The surface covered by this nanobody is a patch of strands and loops on a Rieske domain-containing protein from Streptomyces, where aromatic side chains lie among acidic and basic ones. All structures and binding outcomes described here are computer predictions, and none has been measured.

Target sequence: MTHPVDSAVAPSAQVPSVTLKLDDIPERTPHPVTIGRRALLLFRYGDWVYATAARCTHQGVELADGELSGSLLRCPWHGVKFDIRTGARVNQPNCRDLRTFRTEVEDDQVTVYDQAISAPKGATS

Starting nanobody: EVQLVESGGGLVQPGGSLRLSCAASGVTSSNYIMGWFRQAPGKGREFVATHTNRGSKERTNYADSVKGRFTISRDNAGNSVYLQMNSLRAEDTAVYYCLFLEVEGYDNPSFYEYWGQGTQVTVSS

Structure prediction before any mutation:
Amino acid sequence: MTHPVDSAVAPSAQVPSVTLKLDDIPERTPHPVTIGRRALLLFRYGDWVYATAARCTHQGVELADGELSGSLLRCPWHGVKFDIRTGARVNQPNCRDLRTFRTEVEDDQVTVYDQAISAPKGATS
Amino acid sequence: EVQLVESGGGLVQPGGSLRLSCAASGVTSSNYIMGWFRQAPGKGREFVATHTNRGSKERTNYADSVKGRFTISRDNAGNSVYLQMNSLRAEDTAVYYCLFLEVEGYDNPSFYEYWGQGTQVTVSS
């Protein structure tokens, strides 16, 4: 193994991840984390942690300073809102949904995977 | 529909104790957070304590400012939460809000928040 960052190994797909202590993630506050080159945001609700891309899909604005109200994260520039549970955009028809990422919470540890989750199919319109 | 009924607030001297109660009705999930947030005048709503039920696992969590002084508990039916507040200080003066957060689904779980009306706690000599 000579290229750890080039981990597209044919026999297996090792999903990059980072592990944090649950207690280091503040309640209901965007918390930046990085897996390799990928910037993500974490959102803690008790023993549940959601992860999204760190940049707004509208114009690539950093979302870390965005306003979180319930599950809705408001982009600071143009007010695009995303549901951090699903990545669904709420109020801007011409931008893509925000990518969400797999997390696991075990005991006091949170593992965040560089593994995008398909958007839930709750809303077809 | 979840409904929350709070009680137990009041006026108390520094060093005193109060017990807050919050009864929830309409609860159907085994994945939930019950707890207490507080809001002092001119400040945002601040995390105080939660009891999380995730399947068969339970966890309590406390803000650093209240650890060792406040204890969250619930009744055997799991539909009421209590906050025992000991060694009260002037800075504990706030409106205390009961939170119930219900989590549904297995992959990409969703949540719904319910808040009580608030009960005033005043710590004053």

Residues are numbered sequentially along each chain, not by an antibody scheme. Every mutation is in the nanobody, and each variant is built from and compared with the incumbent, the best design so far.

The first variant changes Arg59 to Ala in CDR2. The arginine packs against the target's Leu22 and Asp47, forms salt bridges with Asp47 and Asp108, and hydrogen-bonds to the backbone of Asp107. Predicted binding is weaker, and the variant has no reliable docked position. A methyl group presumably cannot replace a long, positive side chain among these acidic residues.

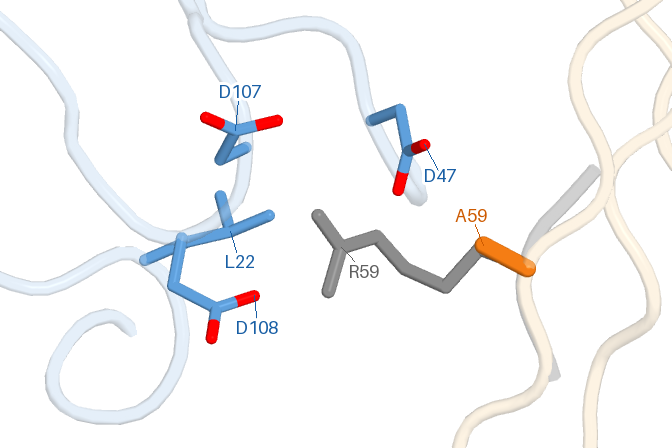
Arg59 to Ala, overlaid on the earlier pose near target Leu22, Asp47, Asp107 and Asp108, with the old side chain gray, the new one orange and target residues blue. Here and below, any dashes link polar atoms that lie close in one sampled model; the text goes by what most predictions agree on, which may be fewer bonds.

Two CDR3 mutations come together, Val103 to Ile and Glu113 to Gln. The valine rests on the target's Trp48, and the glutamate pairs with its Arg28. Computed binding goes down sharply, leaving the placement uncertain. Removing the charge opposite Arg28 is a plausible cause, although the larger isoleucine may contribute.

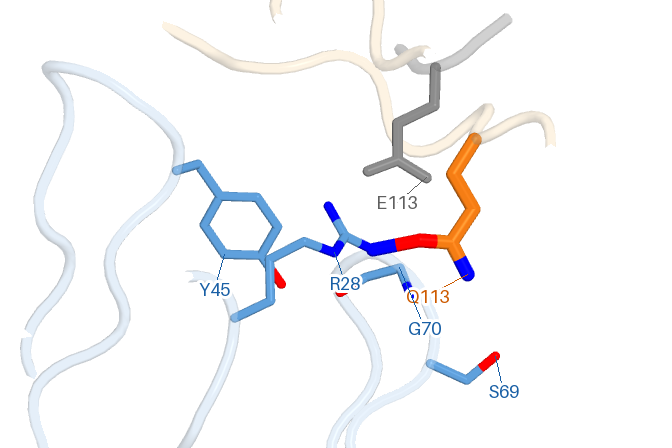
Glu113 to Gln beside target Arg28, Tyr45, Ser69 and Gly70.

Also in CDR3, Pro109 to Val replaces a residue whose backbone hydrogen-bonds to the target's Tyr50. The variant scores level with the incumbent and is not kept. Val109 lies against the target's Arg85, while the nanobody's Asn108 takes over the bond to Tyr50 and trades contact with Pro120 for Trp48. The rearranged loop seems to recover about what it loses.

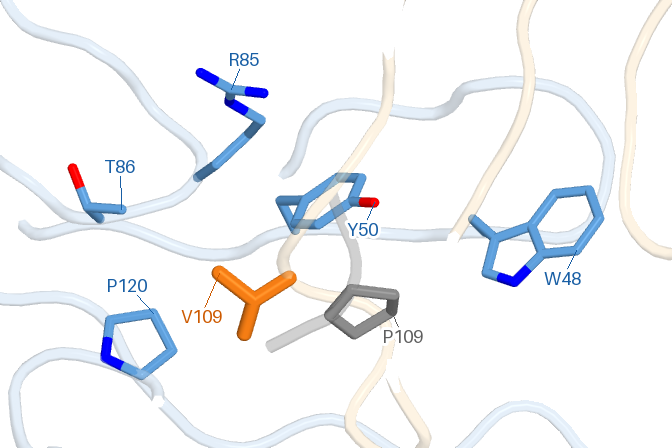
Pro109 to Val near target Trp48, Tyr50, Arg85 and Pro120.

The next variant combines Ser110 to Ile with Glu113 to Asp. The serine only grazes the target's Tyr50 and Arg85, whereas the glutamate holds the salt bridge to Arg28. The result is a large predicted gain, and this becomes the incumbent. Asp113 keeps the bridge, packs against Arg28 and Ser69, and hydrogen-bonds to the backbone of Gly70. Ile110 merely brushes Arg85. Elsewhere, the nanobody's Phe47 and Thr50 gain contact with target Pro26 and Glu27, respectively, and its Arg54 pairs with Asp47, while some packing on Trp48 and Asp47 is lost. The shorter acid may seat the loop more closely, but the two mutations cannot be credited separately.

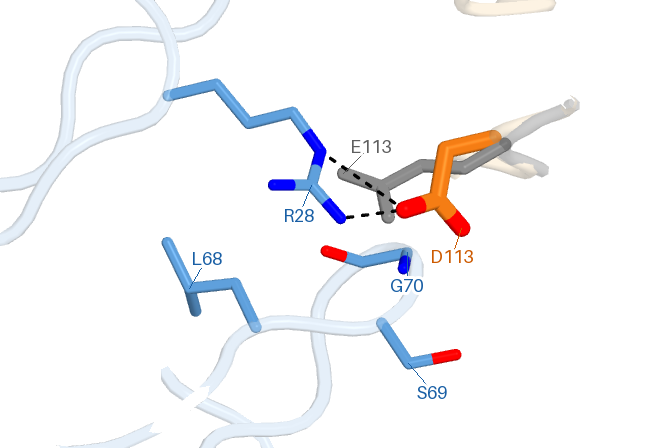
Glu113 to Asp beside target Arg28, Leu68, Ser69 and Gly70, with the old binder overlaid on the new pose.

Phe111 to Leu alters a CDR3 residue nestled among the target's Tyr45, Trp48, Tyr50, Gly70 and Arg85. This variant is expected to be a much weaker binder, and no dependable complex emerges. Leucine is hydrophobic too, but probably lacks the broad, flat face needed to fill this aromatic site.

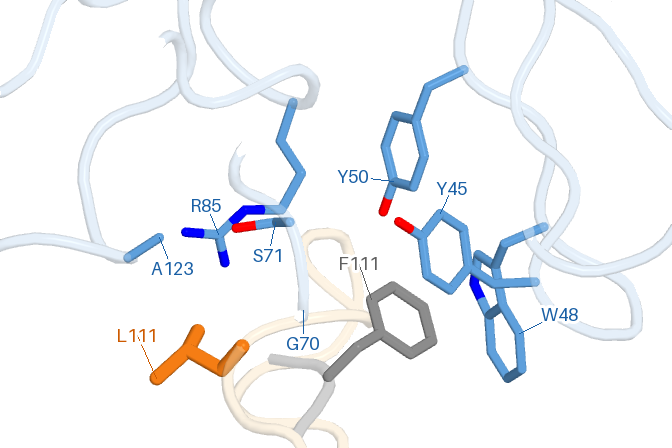
Phe111 to Leu among target Tyr45, Trp48, Tyr50, Gly70 and Arg85.

Thr50 to Tyr in CDR2 is then combined with Asp107 to Ser, Phe111 to Thr and Asp113 to Asn in CDR3. Thr50 touches the target's Glu27, the nanobody's Asp107 has no consistent partner, Phe111 fills the aromatic site, and Asp113 pairs with Arg28. The variant scores far below the incumbent and cannot be placed with confidence. Losing either the ring or the charge could account for this.

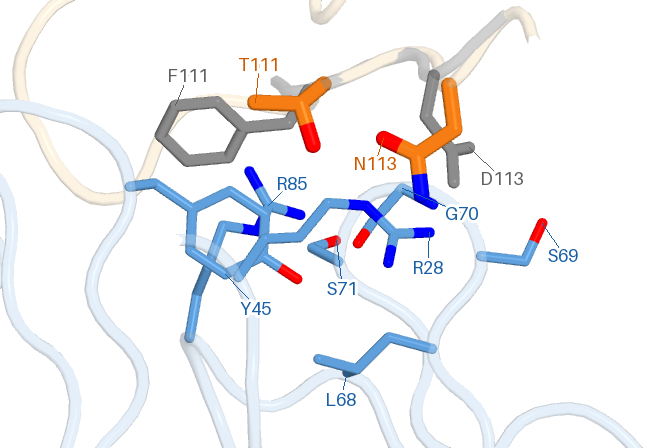
Phe111 to Thr and Asp113 to Asn, overlaid on the earlier pose near target Arg28, Tyr45, Gly70 and Arg85.

Another variant carries Arg54 to Val in CDR2, with Val103 to Lys, Tyr106 to Leu and Ile110 to Asp in CDR3. Arg54 pairs with the target's Asp47 and, like Val103, leans on Trp48. Tyr106 and Ile110 lightly touch Trp48 and Arg85, respectively. Predicted binding is much weaker, with no settled pose. Lysine may be a poor substitute for valine against the tryptophan ring, but no single cause can be isolated.

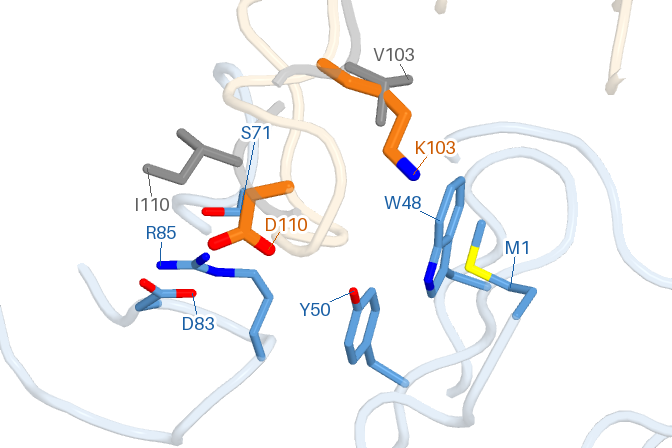
Ile110 to Asp and Val103 to Lys, overlaid on the earlier pose near target Trp48, Tyr50, Asp83 and Arg85.

In CDR1, Ile33 to Trp enlarges a residue that just reaches the target's Glu27, Tyr45 and Gly46. Computed binding goes down. Trp33 does hydrogen-bond to Glu27 and pack against Arg28 and Tyr45, but the nanobody loses the salt bridges from Arg54 to Asp47 and from Arg59 to Asp108, along with the contact between Phe47 and Pro26. The bulky ring appears to win its own contacts by disturbing others.

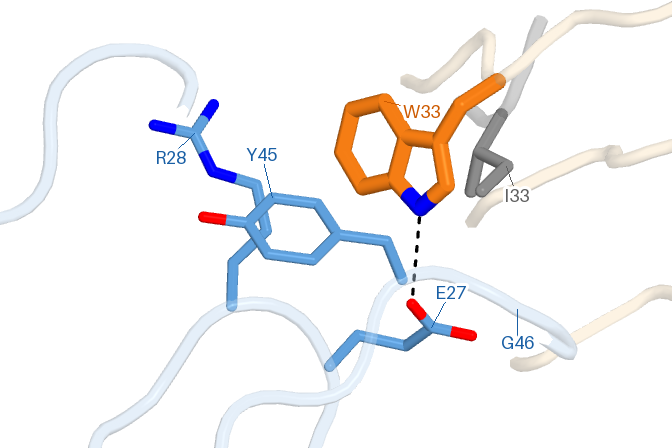
Ile33 to Trp beside target Glu27, Arg28, Tyr45 and Gly46.

Arg54 to Phe is tried with three CDR3 mutations, Leu99 to Lys, Tyr106 to His and Phe111 to Tyr. The original residues meet, in order, the target's Asp47 and Trp48, its Arg28, the edge of Trp48, and the aromatic site. A large predicted loss follows, and the docking is unreliable. Repulsion between Lys99 and Arg28 is one possible contributor.

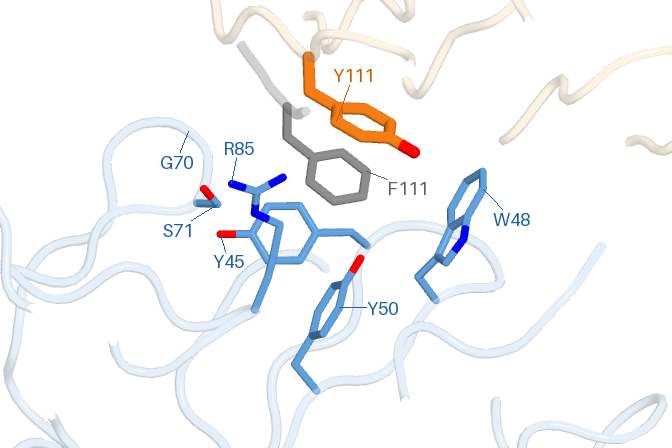
Phe111 to Tyr, overlaid on the earlier pose among target Tyr45, Trp48, Tyr50 and Arg85.

Phe111 to Tyr appears again, now with Lys57 to Gly in CDR2, Leu99 to Ile and Asp107 to Tyr. Besides the ring in the aromatic site, these replace a lysine skimming the target's Asp108, a leucine against Arg28, and an aspartate with no steady contact. This variant also scores far below the incumbent, without a trustworthy pose. It shares mutated positions 99 and 111 with the preceding variant, so either could be sensitive.

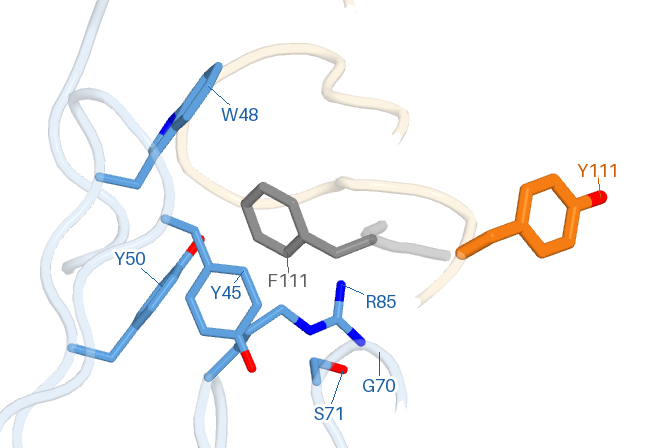
Phe111 to Tyr, overlaid on the earlier pose near target Tyr45, Tyr50, Gly70 and Ser71.

Asp113 to Ser, made alone, changes the residue that engages the target's Arg28, Ser69 and Gly70. Computed binding falls steeply, and the nanobody's position becomes uncertain. Serine can form hydrogen bonds but not a salt bridge, which suggests that polarity is insufficient here without negative charge.

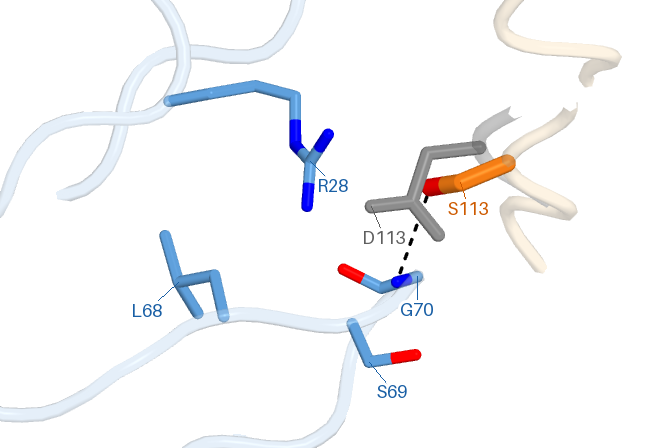
Asp113 to Ser beside target Arg28, Leu68, Ser69 and Gly70.

The following variant combines Thr50 to Asp, Arg54 to Tyr, Leu101 to Pro and Phe111 to Trp. Thr50 lies against the target's Glu27, Arg54 against Asp47 and Trp48, CDR3's Leu101 against Tyr45, and Phe111 in the aromatic site. It is expected to be a far weaker binder, and no convincing complex forms. An acid facing Glu27, a proline constraining the loop and an oversized ring are all possible causes.

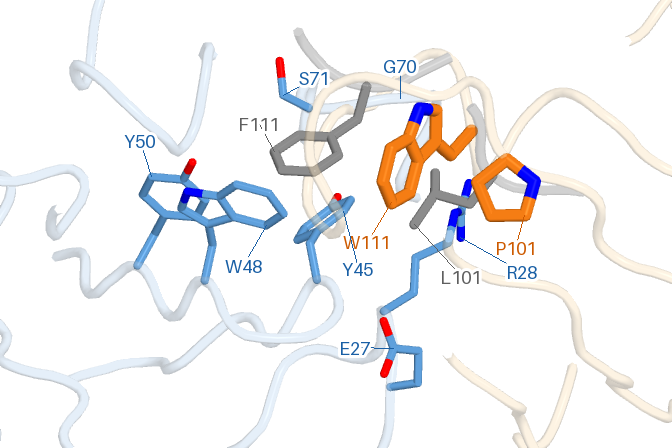
Phe111 to Trp and Leu101 to Pro, overlaid on the earlier pose near target Arg28, Tyr45, Trp48 and Tyr50.

Arg54 to Ile, on its own, replaces the side chain that pairs with the target's Asp47 and rests on Trp48. Predicted binding is stronger, making this the new incumbent. Ile54 keeps the packing on Trp48 and gives up the salt bridge. An exposed ion pair often contributes little because both charges are well solvated when apart, so a compact hydrophobic group may be worth more here.

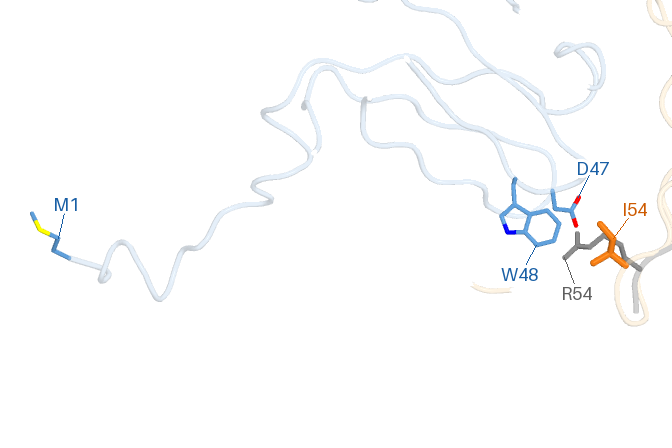
Arg54 to Ile beside target Asp47 and Trp48.

Asp113 to Trp puts a large ring in place of the acid that meets the target's Arg28, Ser69 and Gly70. The predicted loss is large, and the pose cannot be trusted. As with serine, the charge is gone, and the added bulk may also crowd the target's backbone.

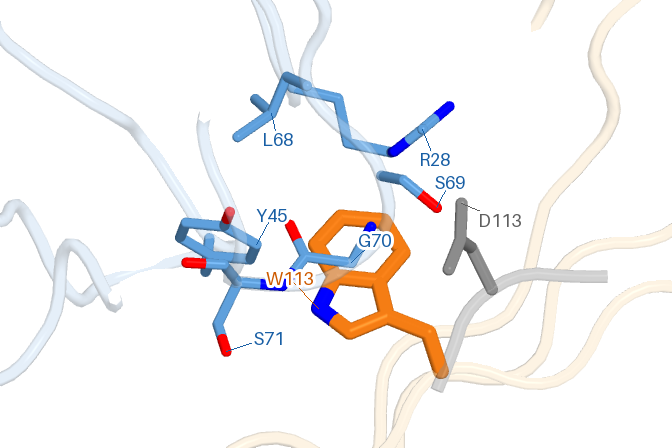
Asp113 to Trp near target Arg28, Tyr45, Ser69 and Gly70.

Thr52 to Ser in CDR2 comes with Tyr106 to Thr, Asn108 to Leu and Tyr112 to Thr in CDR3. Thr52 grazes the target's Glu27 and Gly46, and Tyr106 now packs on Trp48 and hydrogen-bonds to it through the backbone. Asn108 scarcely reaches Arg85, and Tyr112 has no regular partner. The variant scores above the incumbent, and all four mutations are carried forward. Leu108 packs against Arg85 and Thr86 and makes a backbone hydrogen bond to Arg85. Thr106 retains its backbone bond, while Ser52 and Thr112 make no steady contact. The nanobody's framework Asn61 gains a hydrogen bond to Glu27, and Asp113 loses its packing on Arg28 but keeps the salt bridge. The leucine's added contact is an attractive explanation, though it is not tested alone.

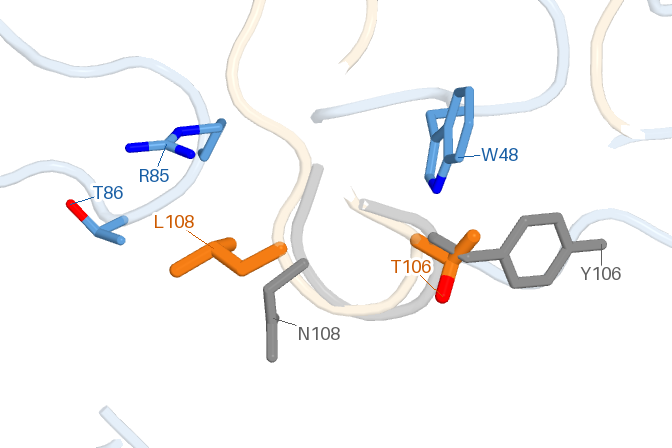
Asn108 to Leu and Tyr106 to Thr near target Trp48, Arg85 and Thr86.

Ile54 to Lys restores a positive charge where isoleucine lies on the target's Trp48. Computed binding goes down. Lys54 touches Asp47 and Trp48 without forming a salt bridge, and the bond from Asn61 to Glu27 disappears, although the nanobody's Arg59 and Leu101 gain some packing. Like the arginine comparison, this suggests that a compact nonpolar side chain suits the position better than a long cation.

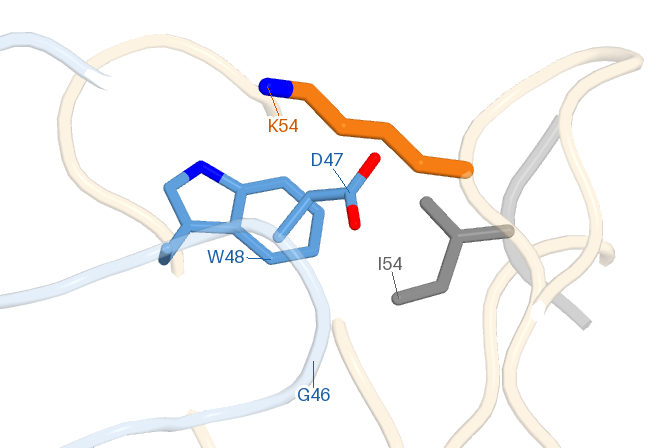
Ile54 to Lys beside target Gly46, Asp47 and Trp48.

Phe111 to Tyr, this time alone, adds a hydroxyl to the ring held among the target's Tyr45, Trp48, Tyr50, Gly70 and Arg85. Predicted binding is essentially unchanged, and the incumbent stays. Tyr111 hydrogen-bonds to Tyr50 and loses contact with Trp48, apparently an even exchange. This points to the accompanying mutations as causes of the earlier losses with Tyr111, although the background has since changed.

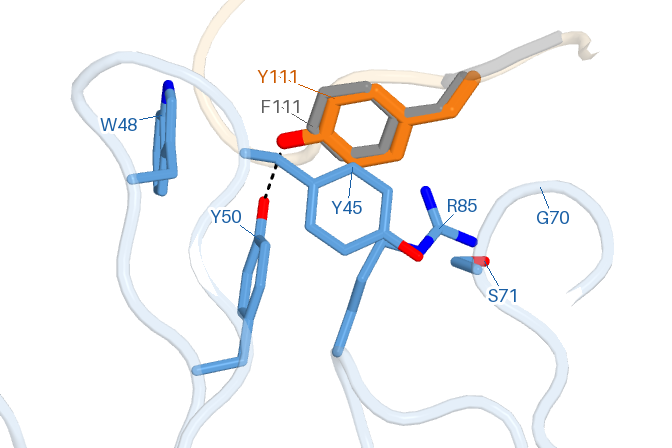
Phe111 to Tyr among target Tyr45, Trp48, Tyr50, Gly70 and Arg85.

The best design overall therefore carries Thr52 to Ser, Arg54 to Ile, Tyr106 to Thr, Asn108 to Leu, Ser110 to Ile, Tyr112 to Thr and Glu113 to Asp. Its predicted binding is much stronger than that of the starting nanobody, and its interface is modelled with confidence.

Final nanobody: EVQLVESGGGLVQPGGSLRLSCAASGVTSSNYIMGWFRQAPGKGREFVATHSNIGSKERTNYADSVKGRFTISRDNAGNSVYLQMNSLRAEDTAVYYCLFLEVEGTDLPIFTDYWGQGTQVTVSS

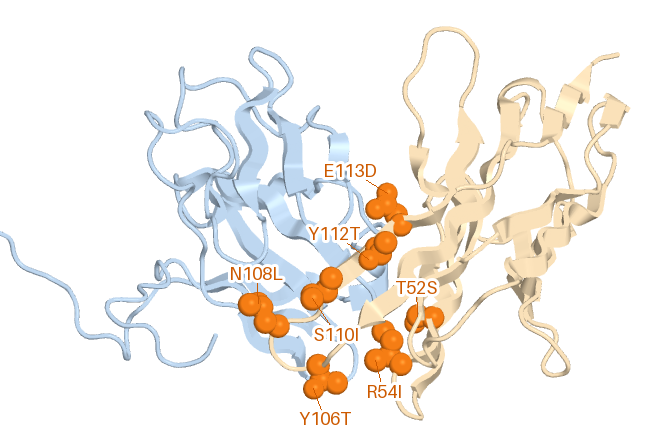
The whole final complex, with the target pale blue, the binder pale orange and side chains that differ from the start shown as orange spheres.

Against this target, the predictions favor an aromatic ring flanked by well-placed charges. Binder position 111 needs phenylalanine or tyrosine for the site around the target's Tyr45, Tyr50 and Arg85. Position 113 needs an acid facing Arg28, with aspartate in the best design also reaching the Gly70 backbone. Arginine at 59 serves the acidic patch at the target's Asp47 and Asp108, while isoleucine at 54 is preferred against Trp48. Leu101, Val103 and Leu108 supply further nonpolar packing on Tyr45, Trp48 and the Arg85 loop, respectively, though their individual worth is untested. The predictions argue against leucine at 111, an uncharged residue at 113, trimming Arg59 to alanine, a long cation at 54, and the bulk of tryptophan at 33.